# A nanobody against ribonuclease P protein component 4

A histidine on a helix of archaeal ribonuclease P protein component 4 sits at the center of this site, where two loops of the nanobody meet it. Around it lie a second helix, hydrophobic strands and the target's C-terminal tail.

Target sequence: MKPRVRQIAMERMQILIDNAITNAKSDPELSQRQAFLARRISTRHKIRMPYHLRLVFCKKCKSFIAPGINSRIRLGRASVKSIRISCNLCGHTYRKIIPQ

Starting binder: EVQLVESGGGVVQPGGSLRLSCAASGFTSILFPDEWVRQAPGKGPEWVSSIIWYLGIILYADSVKGRFTISRDNSKNTLYLQMNSLRPEDTALYYCARGPLPDPDGGGGGFAYSSQGTLVTVSS

All structures and outcomes here are computed, with each change judged from a predicted interface rather than by experiment. Numbering is sequential along each chain, not by an antibody scheme. Each candidate alters the binder and is compared with the reference, the best design so far.

## CDR2 and CDR3

Candidate 1. Binder Trp53, in CDR2, has no steady target contact. Is binding diminished by Trp53→Gly?

Result: No, predicted binding is enhanced, and Gly53 enters the reference. Glycine makes no steady contact either, and binder Tyr54 leaves target Ile21, so the contacts do not explain the gain.

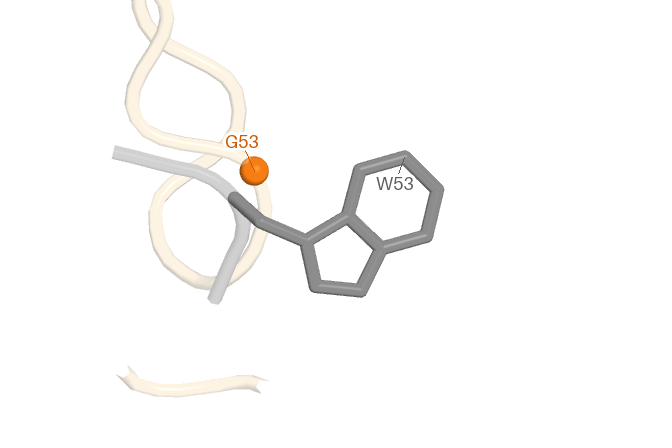
Trp53→Gly, with the old side chain gray and the new residue orange; target residues, blue in other close-ups, are too distant to be drawn. Each close-up shows one of several predicted models, with close polar atoms joined by dashes; the discussion ignores those that don't recur across predictions.

Candidate 2. Binder Leu101, in CDR3, rests against Ile98 of the target's tail. How does Leu101→Val affect affinity?

Result: Predicted affinity decreases sharply, and the reference stands. No reliable binding arrangement emerges, leaving no contacts to interpret.

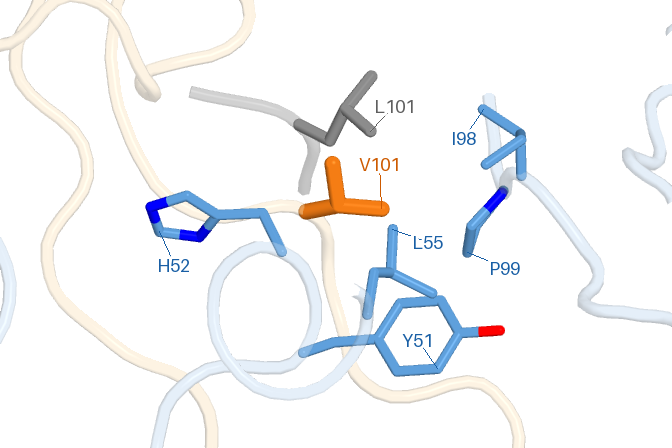
Leu101→Val, with target Tyr51, His52, Leu55, Ile98 and Pro99.

Candidate 3. Binder Ile57 lies across the target's strands at Ile73, Leu75 and Ile83. Does Ile57→Val bind better or worse than the reference?

Result: Worse; modelled binding drops, and isoleucine stays. Valine reaches only target Ile83, suggesting that it is too short to span this hydrophobic patch.

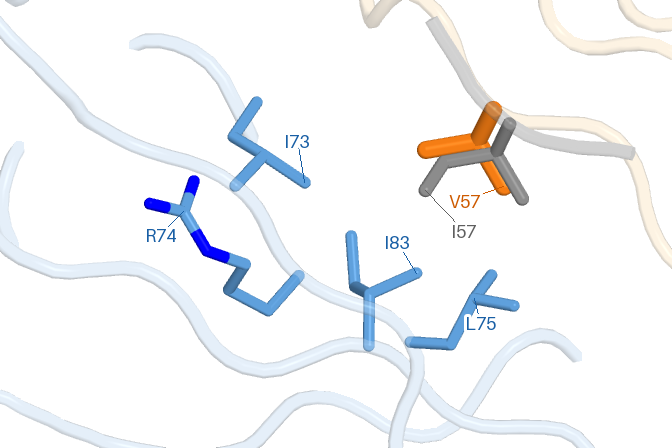
Ile57→Val, with target Ile73, Arg74, Leu75 and Ile83.

Candidate 4. Binder Gly53 has no steady partner, while Pro104 sits against target Tyr51 and Pro99. What would you anticipate from Gly53→Glu/Pro104→Glu?

Result: A steep predicted decline, so neither is kept. The binder cannot be placed with confidence, and neither glutamate can be blamed alone.

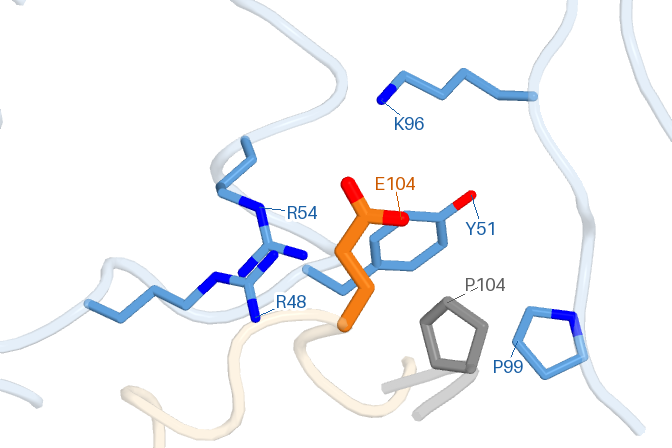
Pro104→Glu, with the variant laid onto the earlier pose near target Arg48, Tyr51, Arg54, Lys96 and Pro99.

## Around the target's tail and central helix

Candidate 5. Binder Pro33, in CDR1, makes no lasting target contact. Where does Pro33→Lys stand relative to the reference?

Result: Ahead in predicted binding, and Lys33 is carried forward. Lysine only grazes target Pro99 and Gln100, but the backbone of binder Ile30 gains a hydrogen bond to target Asp18. Removing proline may let the loop settle differently.

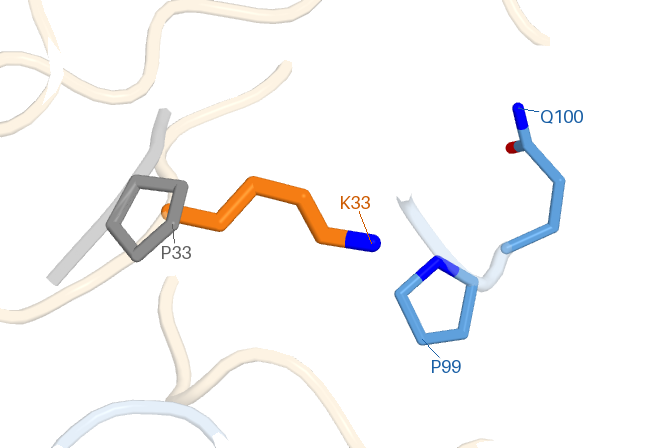
Pro33→Lys, with target Pro99 and Gln100.

Candidate 6. Consider Pro104→Asp, replacing the binder ring that meets target Tyr51 and Pro99. Does it raise, lower or preserve binding?

Result: It greatly lowers computed binding, so proline stays. Aspartate forms salt bridges with target Lys59 and Lys96, but binder Leu31 leaves target Gln14 and Ile17, and binder Ile30 loses its hydrogen bond. The new charge pairs seem to come at the expense of CDR1's fit.

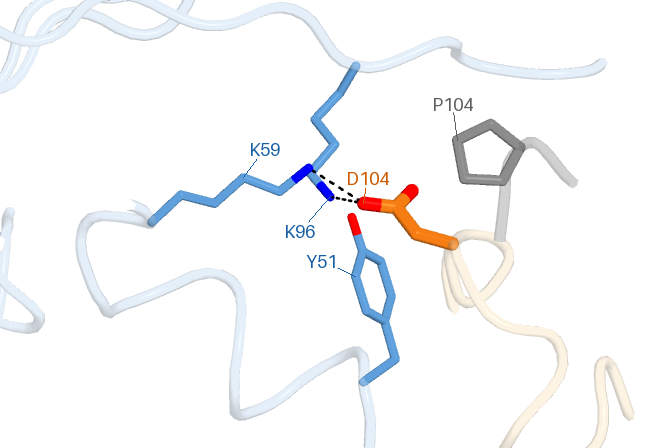
Pro104→Asp, with the old binder laid onto the new pose near target Tyr51, Lys59 and Lys96.

Candidate 7. Binder Leu101 now touches target Ile98 and Pro99. Is binding diminished by Leu101→Asn?

Result: Yes, predicted binding is much diminished, and the change is dropped. Asparagine meets target His52 instead of the tail. Its polar amide probably suits these largely hydrophobic surroundings poorly.

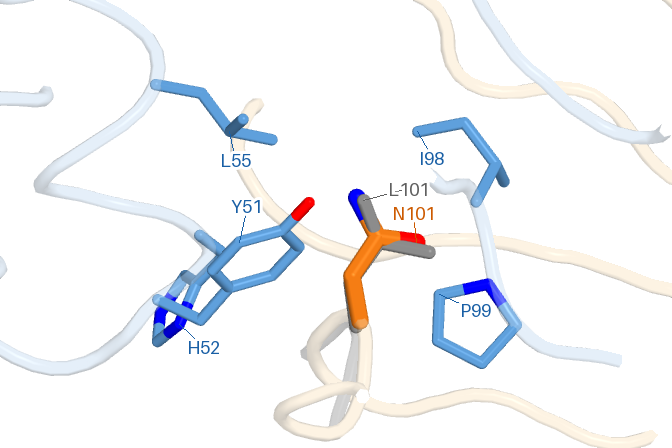
Leu101→Asn, with target Tyr51, His52, Leu55, Ile98 and Pro99.

Candidate 8. With Lys33 in the binder and Leu101 against target Ile98 and Pro99, what does Leu101→Val do to affinity?

Result: Predicted affinity increases, and Val101 joins the reference. Valine nestles against target Tyr51, Leu55 and Ile98, and binder Lys33 hydrogen-bonds to the backbone of target Pro99. Binder Trp47 and Leu59 also gain contact with the tail. Only Lys33 distinguishes this design from candidate 2, so valine's fit apparently depends on position 33.

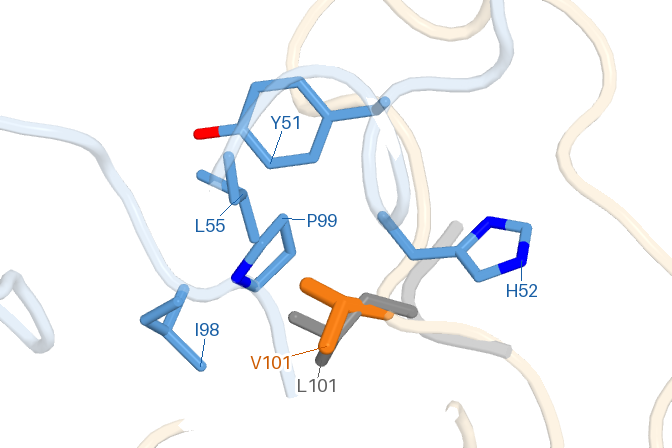
Leu101→Val, with target Tyr51, His52, Leu55, Ile98 and Pro99.

Candidate 9. Binder Phe32 brushes target Gln14, and binder Pro102 leans on target Pro99. Does Phe32→His/Pro102→Glu bind better or worse?

Result: Better; modelled binding improves, and both changes are kept. His32 has no steady partner, Glu102 skims target Tyr51 and Pro99, and binder Ile57 picks up target Arg74. These contacts explain little, and neither change can take the credit from this comparison.

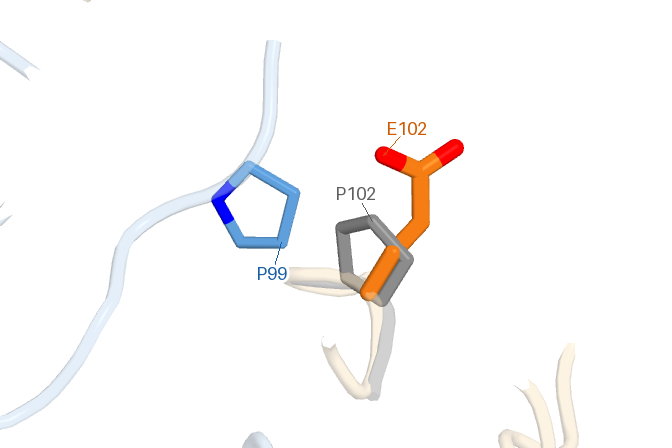
Pro102→Glu, with target Pro99.

Candidate 10. Binder Asp103 touches target Tyr51 and forms a salt bridge with target Arg54. What would you anticipate from Asp103→Thr?

Result: A large decline in predicted binding, so aspartate remains. Threonine still meets the tyrosine, but the salt bridge is gone and the binder shifts, losing contacts with target Arg74 and Leu75. The charge pair likely helps orient the whole binder.

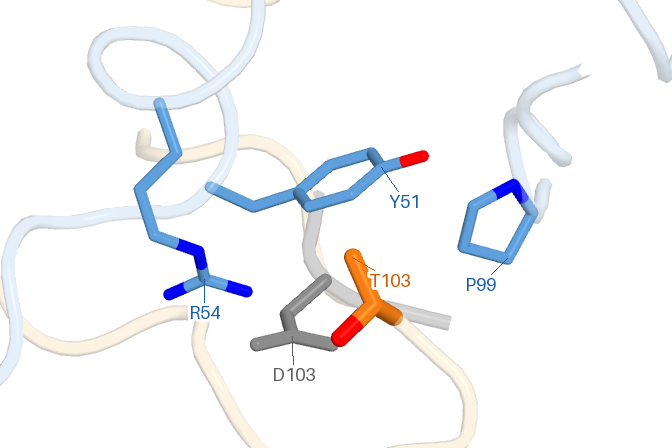
Asp103→Thr, with target Tyr51, Arg54 and Pro99.

## The target's strands and N-terminal helix

Candidate 11. Binder Ile57 now covers target Ile73, Arg74, Leu75 and Ile83. Where does Ile57→Val stand against this reference?

Result: About level in predicted binding, and the reference is unchanged. Valine again reaches only target Ile83. Contacts acquired elsewhere since candidate 3 may make that loss easier to bear.

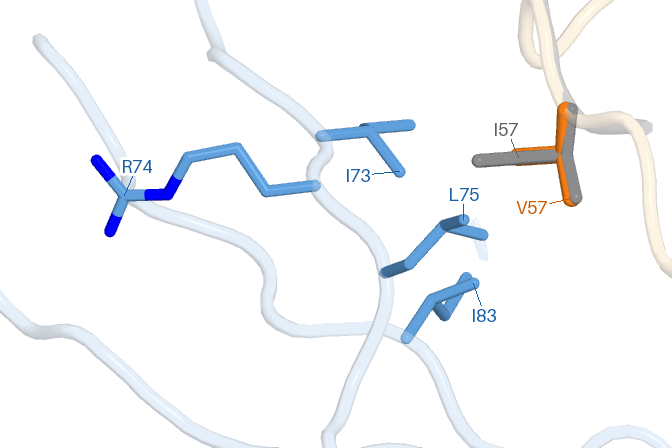
Ile57→Val, with target Ile73, Arg74, Leu75 and Ile83.

Candidate 12. Binder Ser29 hydrogen-bonds to target Gln14 and Asp18. Does Ser29→Leu raise, lower or preserve binding?

Result: It lowers computed binding steeply, and serine stays. Leucine finds no steady contact, and binder Tyr54 loses its hydrogen bond to the backbone of target His52. Serine's small hydroxyl group appears to hold CDR1 against the polar side of the N-terminal helix.

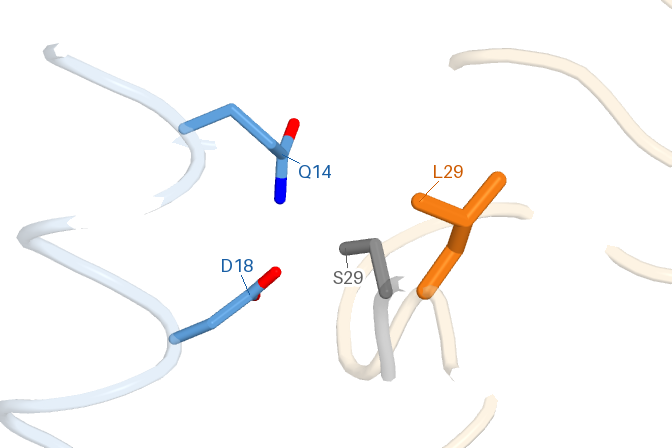
Ser29→Leu, with target Gln14 and Asp18.

## Along and between the target's helices

Candidate 13. Binder Ile58 lightly contacts target Leu75, while binder Val101 fits against target Tyr51, His52 and Leu55. Is binding diminished by Ile58→Thr/Val101→Leu?

Result: Yes, predicted binding falls greatly, and neither is kept. Threonine retains the light contact, while leucine trades target Tyr51 and Leu55 for Ile98. Binder Asp103 gains a salt bridge with target Arg48, evidently without compensating. A poorer fit at 101 would agree with candidate 8, but Thr58 may contribute.

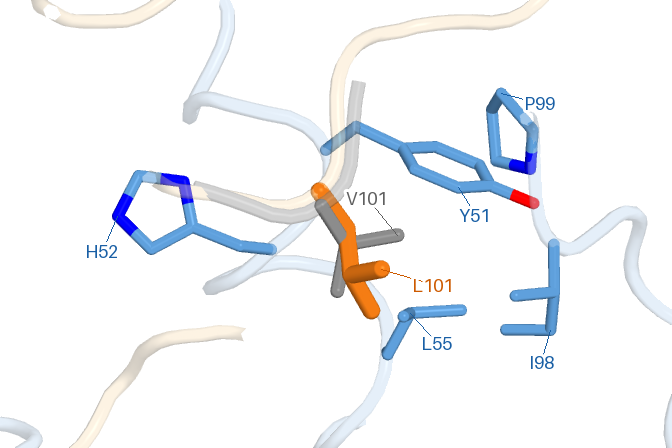
Val101→Leu, with target Tyr51, His52, Leu55, Ile98 and Pro99.

Candidate 14. Binder Leu31 tucks between the helices against target Gln14, Ile17, Asp18 and Leu53. How does Leu31→Arg affect affinity?

Result: Predicted affinity decreases sharply, so leucine remains. Arginine gains a salt bridge with target Asp18 and a hydrogen bond to target His52, but leaves target Ile17. Binder Ser29 and Ile30 lose hydrogen bonds to target Gln14 and Asp18, respectively. The long, charged side chain probably unseats its neighbors.

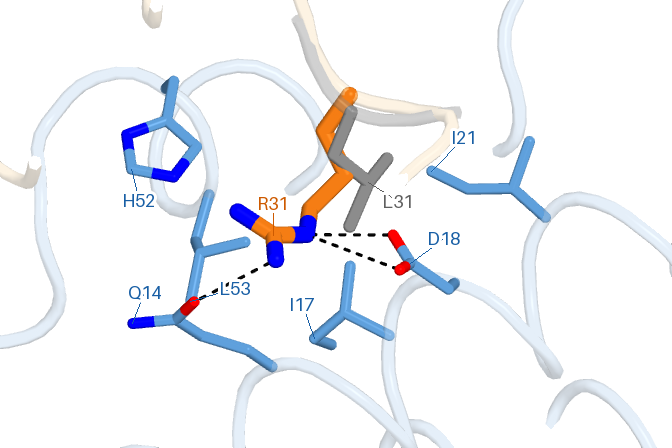
Leu31→Arg, with target Gln14, Ile17, Asp18, Ile21, His52 and Leu53.

Candidate 15. Binder Glu102 only skims target Tyr51 and Pro99. Does Glu102→Pro bind better or worse?

Result: Neither; modelled binding is about the same, and Glu102 stays. Proline rests on target Pro99 again. Since this reversal matters little, His32 is the likelier source of candidate 9's gain.

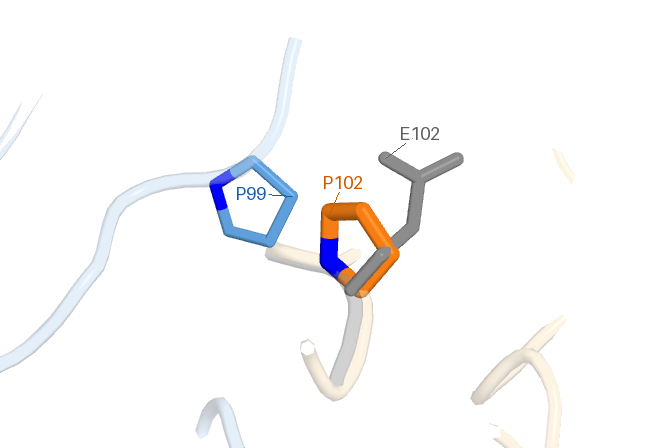
Glu102→Pro, with target Pro99.

Candidate 16. Binder Val101 contacts target Tyr51, His52 and Leu55. What would you anticipate from Val101→Pro?

Result: A decline in predicted binding, so valine is retained. Proline keeps target His52 and Leu55 but misses Tyr51, and binder Leu59 leaves target Ile98. The ring may restrict the loop and fill the space less well.

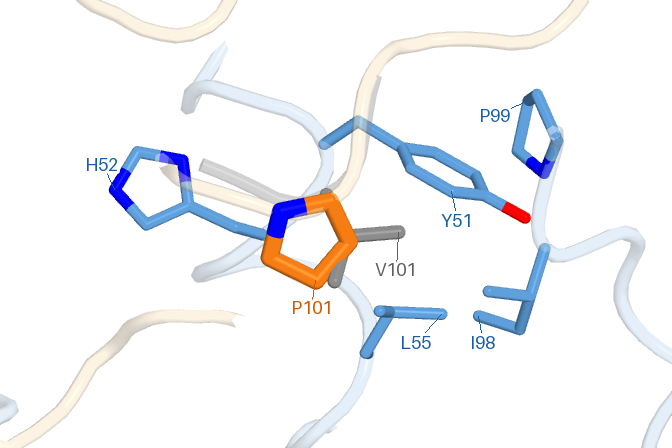
Val101→Pro, with target Tyr51, His52, Leu55, Ile98 and Pro99.

## The whole interface

The best design is candidate 9, carrying Phe32→His/Pro33→Lys/Trp53→Gly/Leu101→Val/Pro102→Glu. It is predicted to bind far better than the starting binder, with a confidently modelled interface.

Final binder: EVQLVESGGGVVQPGGSLRLSCAASGFTSILHKDEWVRQAPGKGPEWVSSIIGYLGIILYADSVKGRFTISRDNSKNTLYLQMNSLRPEDTALYYCARGPVEDPDGGGGGFAYSSQGTLVTVSS

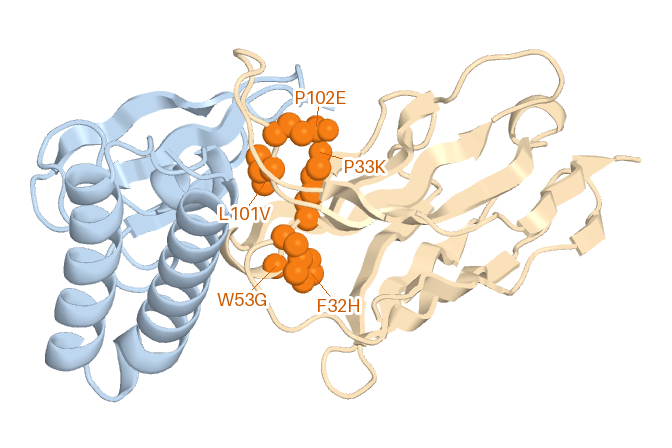
The final complex, with the target pale blue, the binder pale orange and side chains that differ from the start as orange spheres.

At the target's N-terminal helix, the predictions favor a small hydrogen-bonding residue at binder position 29 and a hydrophobic leucine at 31, with the backbone between them reaching target Asp18. At the central helix and tail, they favor a compact valine at binder position 101, provided Lys33 is present, an aspartate at 103 to pair with target Arg54, and proline at 104. Binder Ile57 covers the hydrophobic strands more fully than valine, though its advantage depends on the background. Away from steady contacts, the predictions favor binder Gly53 and probably His32, while position 102 accepts glutamate or proline.

They disfavor a polar amide at binder position 101, and removing the hydroxyl at 29 or the charge at 103. They also disfavor the charged replacements tried at 31 and 104, where new salt bridges come with a loss of existing packing and hydrogen bonds.